Side-chain edits in an antibody against a CopG family regulator

The target was a bacterial CopG family transcriptional regulator, or possibly one domain of it, with this sequence: MTTSVNTTKVYDEIIEFIAAGTTPQSVIDFKLSDAAKDRLEDLVYRAKTEGLTGSDQRELDHFLTLEHIMLLAKVKARQYISAE

The starting binder was an antibody Fv: VH: EVQLVQSGAEVKKPGSSVKVSCKASGGSFSDYFASWVRQAPGQGLEWMGGIIPELDVTNYAQKFQGRVTITADESTSTAYMELSSLRSEDTAVYYCARRGITVMAFSPESWGQGTLVTVSS VL: NFMLTQPHSVSESPGKTVTISCTRSSGIDDEFNVYWYQQRPGSAPTTVIYRFGYTPSGVPDRFSGSIDSSSNSASLTISGLKTEDEADYYCQSFTIDLFISVFGGGTKLTVL

Modelled complex:
């Protein structure tokens, strides 16, 4: 029997944040939880020391894409606030 | 592995402008921050400003606001820094640097070789 | 904005361990992102520590970094000191959401 492994992905918090709707200030203030940061640090550490495979590598790759978008969004959000 | 190659040394008179180039050889500035940092003789590193070419967004240190302009040409993989109204205290080595945006692409910052700009009366 | 404070100089004997501190002046309650650069006389700076304390290819494993965000402090540790480690060391903090970068004042490491 295969159980559904509901493993929280490091990017889940970003997905939930976007899906719930945002304001410029909320984008600026967005931060990963400590648990997500710990997961991320583990993935990065293993990627640098032993390599990642399979779903862990895809998880990290997806997170890096979303992190890039979020960082650019934060820059744009500050511009919107400054234009008020 | 990316190499940032800067334009050559310049000697300038007070009140003039200088424009320093920084070409990314073997890479680009896409998905990176490009920064300009200077170092006066015997002094520490001083951040002047930077650009996010993907968004065409710049920010400058307040000390240089109004005198510095940073641009990038993604088609030539070249960043530029222009400093106007030069004074003797602007004599320094000017470095360009490139840093990745994401956690893993916060790869080690790459530095150019530096460009000596001498402002003499 | 904020400042980064480093000791002006540190010294230690070959083979020993040295730690260079970097302290952020403002009470920012979140990630303290710190990078470390080595600069030898007449040369451009080179990165020795980047995010999560990683060292670039070509930097010896005896270089390590740590960050304690709760105390707004970071450290560069060099174990097994060699005379070639004698250089100036700078910490830097860069925040993309503020699009600001700040350098520490630099620390001269002398290997006696």
């Amino acid at each position: 029997m295969t159980t559904s492994v509901n493993t929280t992905k490091v990017y889940d918090e970003i997905i939930e944040f976007i899906a719930a709707g945002t304001t410029p200030q909320s984008v600026i203030d967005f931060k990963l939880s400590d648990a997500a940061k710990d997961r991320l640090e583990d993935l990065v550490y293993r990627a640098k020391t032993e390599g990642l495979t399979g779903s862990d590598q895809r998880e990290l790759d997806h997170f890096l894409t979303l992190e890039h978008i979020m960082l650019l969004a934060k820059v744009k959000a500050r511009q919107y606030i400054s234009a008020e | 592995e990316v190499q940032l190659v800067q334009s050559g040394a310049e000697v300038k008179k007070p009140g003039s402008s200088v424009k320093v180039s920084c070409k990314a050889s073997g890479g680009s500035f896409s998905d990176y921050f490009a920064s300009w940092v200077r170092q006066a003789p015997g002094q520490g590193l001083e951040w002047m400003g930077g650009i996010i070419p993907e968004l065409d967004v710049t920010n400058y240190a307040q000390k240089f606001q109004g005198r510095v302009t940073i641009t990038a040409d993604e088609s030539t993989s070249t960043a530029y820094m222009e400093l106007s109204s030069l004074r003797s205290e602007d004599t320094a080595v000017y470095y360009c640097a490139r840093r990745g945006i994401t956690v893993m692409a916060f790869s080690p910052e790459s530095w150019g070789q530096g460009t000596l700009v001498t402002v003499s009366s | 904005n904020f400042m980064l404070t480093q000791p002006h100089s540190v010294s230690e004997s070959p083979g020993k361990t040295v730690t260079i501190s970097c302290t952020r002046s403002s009470g920012i309650d979140d990630e303290f992102n710190v990078y470390w650069y080595q600069q030898r006389p007449g040369s451009a700076p080179t990165t020795v520590i980047y995010r999560f304390g990683y060292t670039p290819s070509g930097v010896p494993d005896r270089f390590s970094g740590s960050i304690d965000s709760s105390s707004n402090s970071a450290s560069l540790t060099i174990s097994g000191l060699k005379t070639e480690d004698e250089a100036d060391y700078y910490c830097q903090s860069f925040t993309i959401d503020l699009f600001i970068s700040v350098f520490g004042g630099g620390t001269k490491l002398t290997v006696l």

All structures here were generated by a model, and the effects on binding were computed from them, not measured. Numbering is sequential along each chain. Binder residues are marked heavy or light, and all others belong to the target.

The starting design sat against a mostly helical surface. In CDR-H2, heavy I52, heavy L55 and heavy V57 gathered around target V75, while heavy E54 hydrogen-bonded to H68. CDR-H3 reached V44 and the stretch from L64 to L71. CDR-L1 formed salt bridges with K31 and K37, CDR-L2 laid its aromatic rings around V44, and CDR-L3 met L71, K74 and R78. Each step edited the best design so far and was compared with it.

1. The first step combined heavy V57L and light D30Y. The valine had touched V75 and Q79, and the aspartate had formed a salt bridge with K37. Following these edits, the binder was predicted to bind more weakly, so the starting design stayed. The variant could not be placed reliably on the target. Losing the charge pair may have hurt, but either edit could have been responsible.

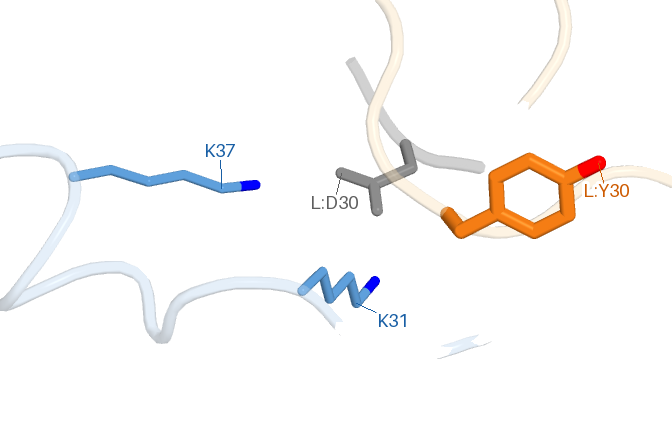
Light D30Y is shown with target K31 and K37, with the old side chain gray, the new one orange and the target's residues blue. Dashes in these pictures mark polar contacts in a single prediction; the text goes by what most predictions agree on, which may be fewer bonds.

2. Light Y54L replaced a tyrosine that lay against V44 and K48 and hydrogen-bonded to the Y45 backbone. In its presence, modelled binding appeared essentially unaffected, and the edit was set aside. The leucine still touched V44, while heavy M104 lost V44 and L64. A smaller nonpolar side chain seemed able to stand in for the ring and its hydroxyl.

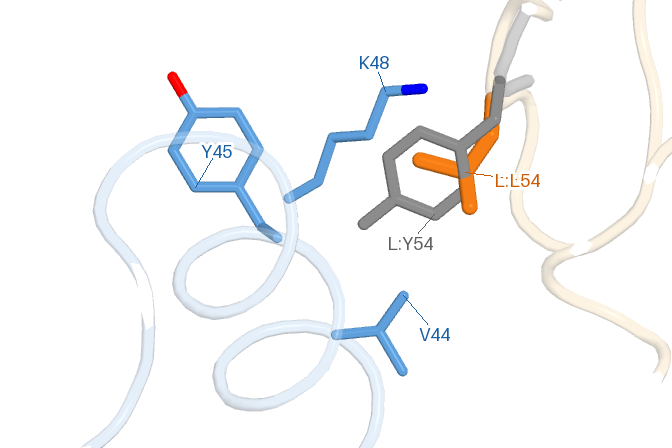
Light Y54L is shown with target V44, Y45 and K48.

3. Light F52P removed a ring that rested on L40, E41 and V44, and light L98Y replaced a leucine beside R78. The pair was predicted to leave complex formation about unchanged and was not kept. The proline made no lasting contact, the tyrosine stayed against R78, and light D97 lost its salt bridge to that arginine. The contacts did not explain why these losses cost so little.

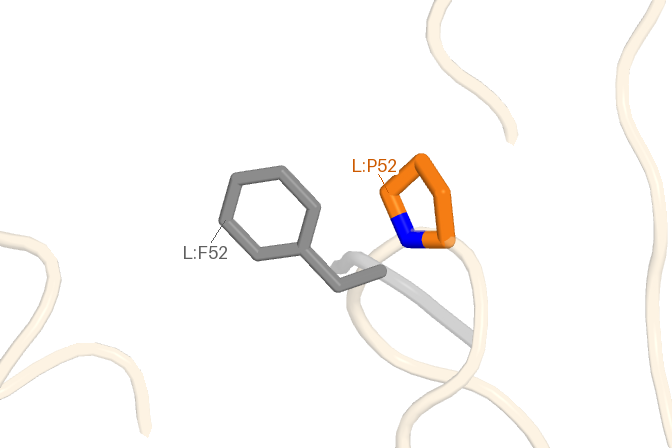
Light F52P is shown with the old binder laid onto the new pose and no target residue close enough to draw.

4. Heavy D31Q changed an aspartate touching H68, and heavy V103L changed a valine that leaned on E67 and hydrogen-bonded to it through the backbone. The binder bearing both was expected to stick about as well as the starting design, which remained in place. The glutamine left H68, but the leucine retained the bond to E67. Backbone hydrogen bonds can survive a side-chain swap, which may partly explain the tolerance.

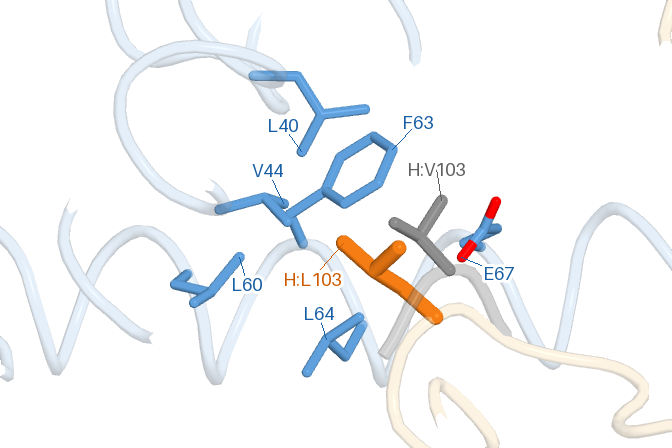
Heavy V103L is shown with target L40, V44, L60, F63, L64 and E67.

5. Heavy I101S replaced an isoleucine lying on H68 and L71, while light Y54L again removed the tyrosine at V44, Y45 and K48. This variant's predicted engagement with the target intensified, and it became the best design so far. The serine only grazed H68, and the leucine held V44. Elsewhere, heavy V103 released E67, light R51 formed a salt bridge with it, heavy F106 reached L60, and light D97 met I28. Since light Y54L alone had been neutral, the serine probably mattered, by itself or with the leucine, perhaps by giving the loops room to settle differently.

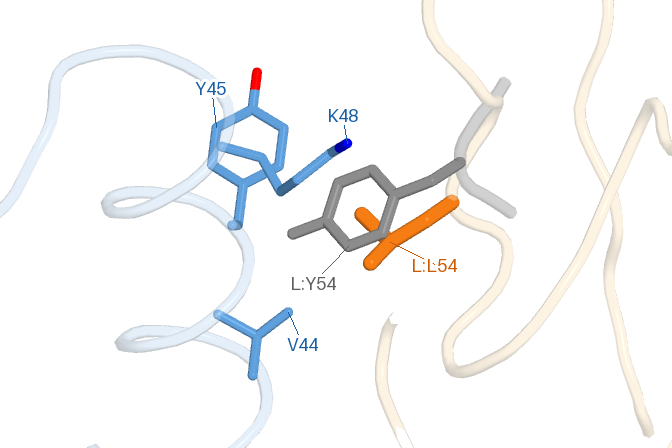
Light Y54L is drawn beside target V44, Y45 and K48.

6. Heavy T102M changed a threonine that now touched H68 and L71, and light L98K changed the leucine against R78. Following these edits, computed binding was weaker, and both were dropped. The methionine lay on T65 and H68, while the lysine found no steady partner. Heavy F106 and light F52 both lost V44, so poorer coverage of that nonpolar residue was a plausible cause.

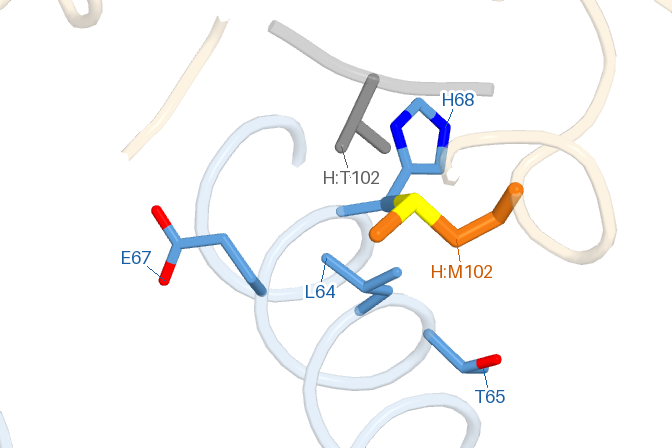
Heavy T102M is shown with target L64, T65, E67 and H68, with the old binder laid onto the new pose.

7. Heavy F106D replaced a ring on V44, L60 and L64, and light L98R replaced the leucine at R78. In their presence, predicted binding appeared enhanced, and both were carried forward. The aspartate had no stable target contact, and the new arginine sat near the like charge of R78, so neither site explained the result. The binder shifted, however, bringing light R51 against L64 with a hydrogen bond to its backbone, and light E31 against K31. The gain may have come from this repositioning.

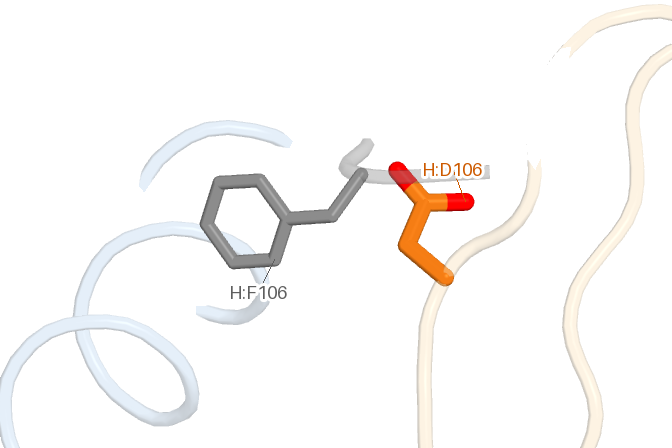
Heavy F106D is shown with the old binder overlaid on the new pose and no target residue within drawing range.

8. Light F52Y added a hydroxyl to a ring that now sat among L40, F63, L64 and E67. The edit was predicted to strongly disfavor complex formation and was discarded. The tyrosine hydrogen-bonded to E67 and kept L40 and F63, but lost L64. Placing a polar group in these largely nonpolar surroundings may have cost more than the new bond returned.

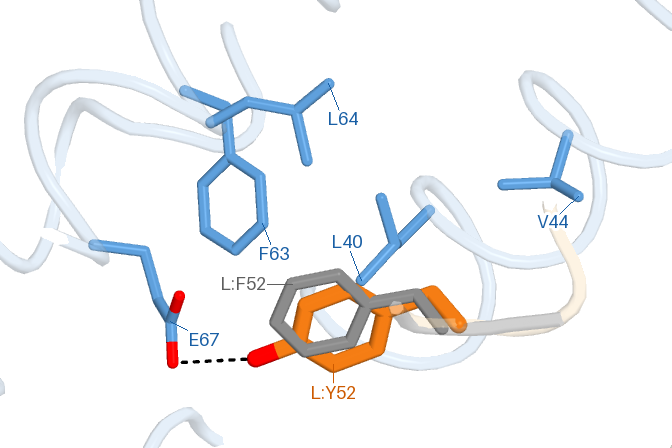
Light F52Y is shown with target L40, V44, F63, L64 and E67.

9. Heavy Y32L changed a tyrosine touching H68. It came with light R51T, which removed the arginine that bridged to E67 and held L64 and its backbone. The binder bearing both was expected to stick far worse than the best design so far, and neither was kept. Both new residues lacked steady contacts, and the pose moved. Threonine has neither the reach nor the charge of arginine, a likely contributor, though the edits were not separated.

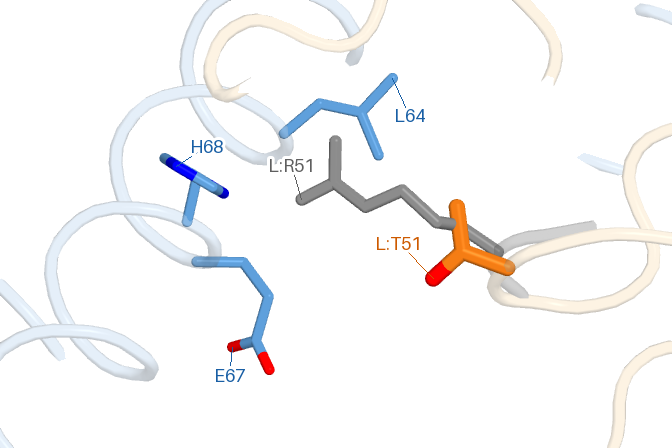
Light R51T is shown with target L64, E67 and H68.

10. Heavy Y32S shortened the same tyrosine at H68, and light E31Q neutralized a glutamate that touched K31 and paired with K37. The variant's modelled engagement faded, so it was passed over. The serine lost contact with the target, and the glutamine only brushed the lysines. The missing salt bridge, the missing ring or both could have accounted for the decline.

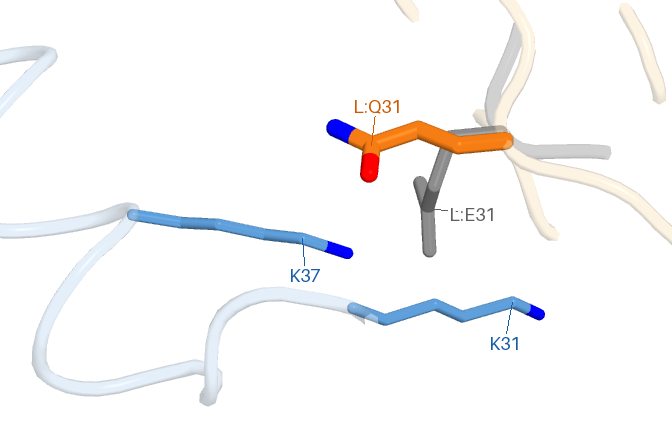
Light E31Q is shown with target K31 and K37.

11. Heavy A105L enlarged a CDR-H3 alanine that had no steady target contact. Following this edit, the binder was predicted to bind more strongly and became the best design so far. The leucine nestled against V44, L60 and L64, the patch once covered by heavy F106. As the pose adjusted, heavy E54 and heavy T102 gained hydrogen bonds to H68, while light R51 left L64. Covering the nonpolar patch again was the likeliest reason for the gain.

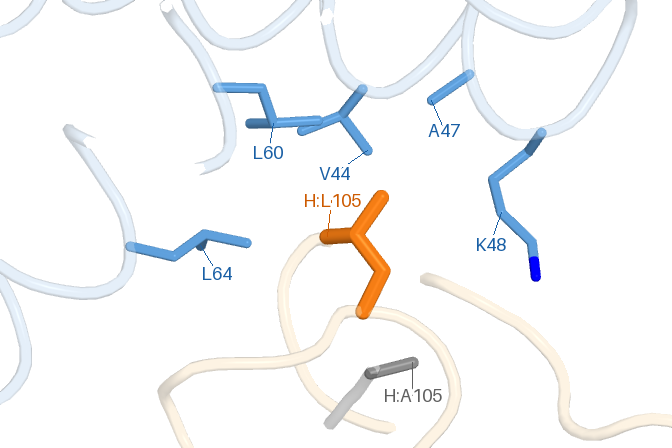
Heavy A105L is shown with target V44, A47, K48, L60 and L64, with the old binder laid onto the new pose.

12. Heavy A34I enlarged an alanine with no regular target contact, and heavy V103L lengthened a valine now resting on H68. In their presence, computed binding appeared greatly diminished, and the pair was rejected. Neither new side chain held the target. Heavy V103L had been tolerated in step 4, so the isoleucine may have crowded the antibody's own structure. The valine's contacts had changed since then, however, leaving the cause uncertain.

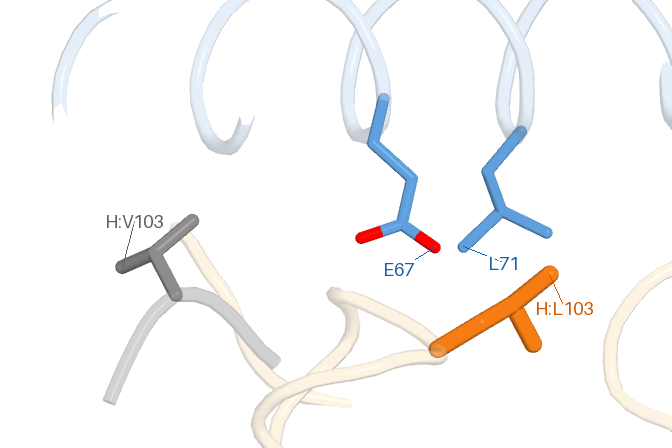
Heavy V103L is shown with target E67 and L71, with the old binder overlaid on the new pose.

13. Light L54D put a short acid in place of the leucine that lay against V44 and K48. It was predicted to heavily disfavor complex formation, and the leucine stayed. The aspartate made no lasting contact, and hydrogen bonds from heavy T102 to H68 and light D29 to K31 disappeared. A charged group was probably a poor cover for V44, which both tyrosine and leucine had touched.

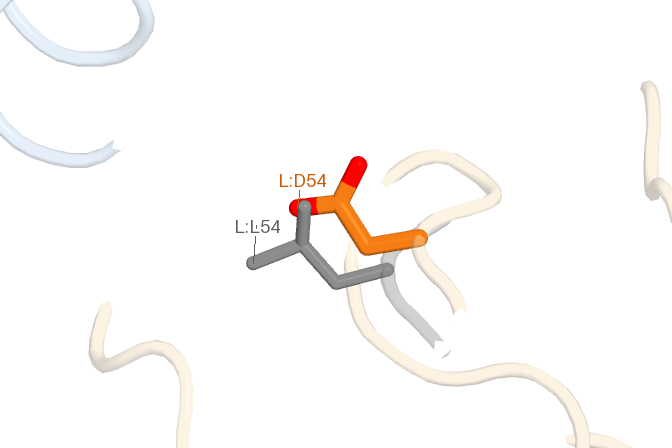
Light L54D is shown with the old binder laid onto the new pose and no target residue near enough to draw.

14. Light L54E replaced the same leucine at V44 and K48 with a longer acid. The binder bearing it was expected to stick much worse than the best design so far, and it was dropped. The glutamate formed a salt bridge with K48 but gave up V44, and the same hydrogen bonds were lost. Nonpolar contact apparently mattered more here than pairing with the nearby charge.

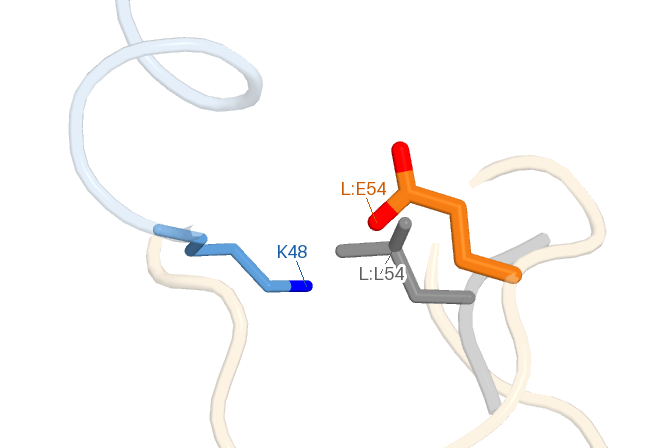
Light L54E is shown with target K48, with the old binder overlaid on the new pose.

15. Heavy T102M removed a threonine that touched and hydrogen-bonded to H68, and light F52K removed the ring now on L40, V44 and L64. The variant's predicted engagement faded sharply, and it was not retained. In a shifted pose, the methionine only skimmed H68, L71 and L72, and the lysine scarcely reached E41. Light E31 also lost its salt bridge to K37. Either edit could have hurt, since methionine lacks the hydroxyl and lysine brings charge to a nonpolar surface.

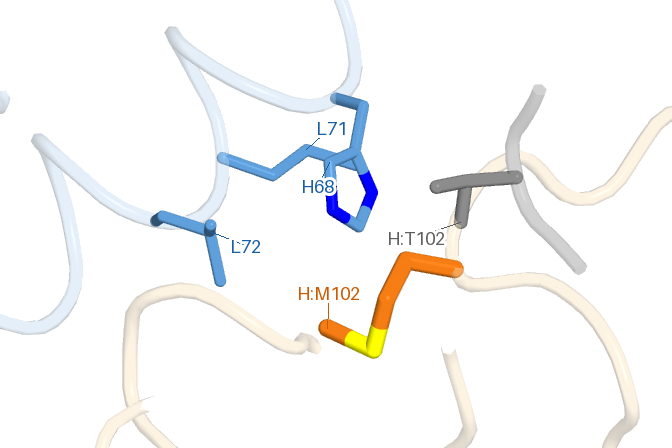
Heavy T102M is shown with target H68, L71 and L72.

16. Heavy L55F replaced a leucine seated among L72, V75 and K76. Following this edit, modelled binding was far weaker, so the leucine was kept. The phenylalanine touched only L72, the pose moved, and H68 lost its hydrogen bonds to heavy E54 and heavy T102. The larger, flat ring probably fitted poorly where a branched side chain had sat, although both are nonpolar.

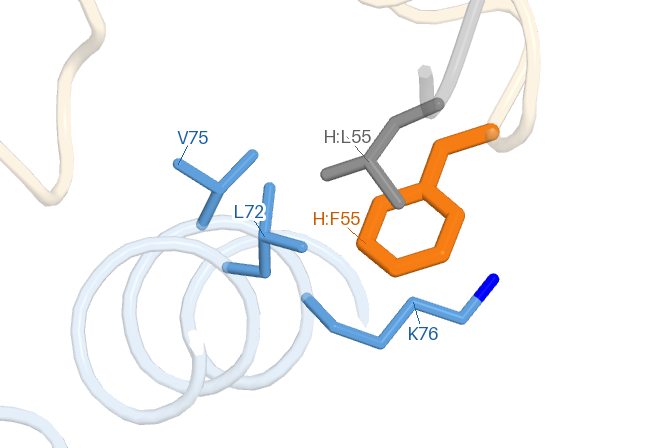
Heavy L55F is shown with target L72, V75 and K76.

17. Heavy L105P replaced the leucine on V44, L60 and L64. Alongside it, light D97E lengthened an aspartate that touched I28, K74 and R78 and formed a salt bridge with the last. The edits were predicted to strongly disfavor complex formation and were discarded. The proline lost the patch, and the glutamate only grazed R78. Step 11 suggested that losing the leucine was costly, and the longer acid may have added to the loss.

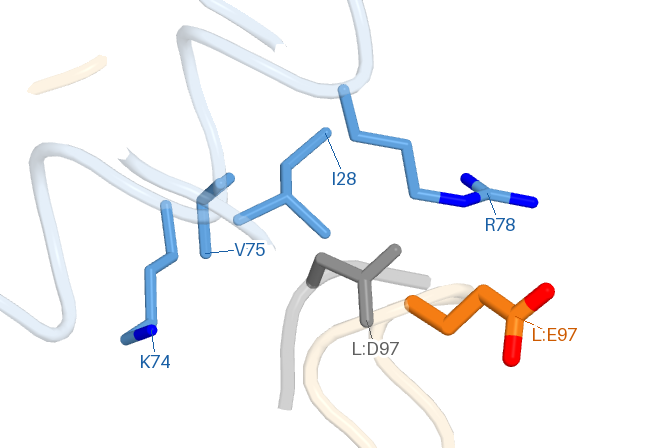
Light D97E is shown with target I28, K74, V75 and R78.

The best design overall came from step 11 and was predicted to bind far better than the start. It carried heavy I101S, heavy A105L, heavy F106D, light Y54L and light L98R, and its interface was modelled with confidence.

Its sequence was: VH: EVQLVQSGAEVKKPGSSVKVSCKASGGSFSDYFASWVRQAPGQGLEWMGGIIPELDVTNYAQKFQGRVTITADESTSTAYMELSSLRSEDTAVYYCARRGSTVMLDSPESWGQGTLVTVSS VL: NFMLTQPHSVSESPGKTVTISCTRSSGIDDEFNVYWYQQRPGSAPTTVIYRFGLTPSGVPDRFSGSIDSSSNSASLTISGLKTEDEADYYCQSFTIDRFISVFGGGTKLTVL

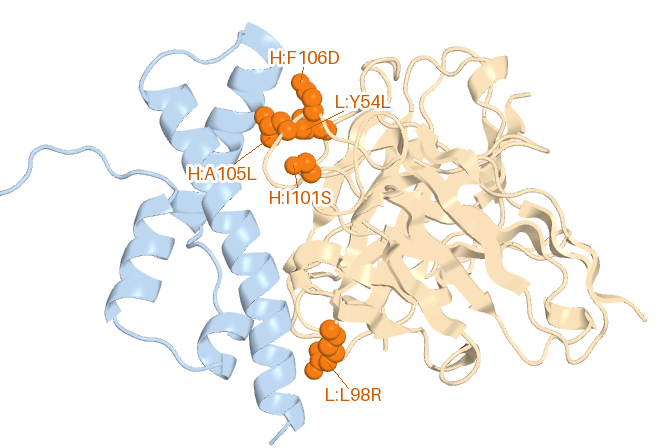
The whole final complex is shown with the target pale blue, the binder pale orange and the side chains that differ from the start as orange spheres.

Against this target, the predictions favored well-fitted nonpolar side chains on two surfaces. Around L40, V44, L60 and L64, these were heavy L105, light L54 and, in the later designs, light F52. Around L72 and V75, they were heavy L55 with its neighbors heavy I52 and heavy V57. Polar contacts completed the interface: heavy E54 and heavy T102 with H68, light E31 with K37, and light D97 with R78, though no step tested these singly. A small residue at heavy 101, aspartate at heavy 106 and arginine at light 98 were favored only as parts of paired edits. The predictions argued against an acid at light 54, an added hydroxyl at light 52 and an aromatic ring at heavy 55, and more broadly against trading a snug nonpolar contact for a new hydrogen bond or salt bridge.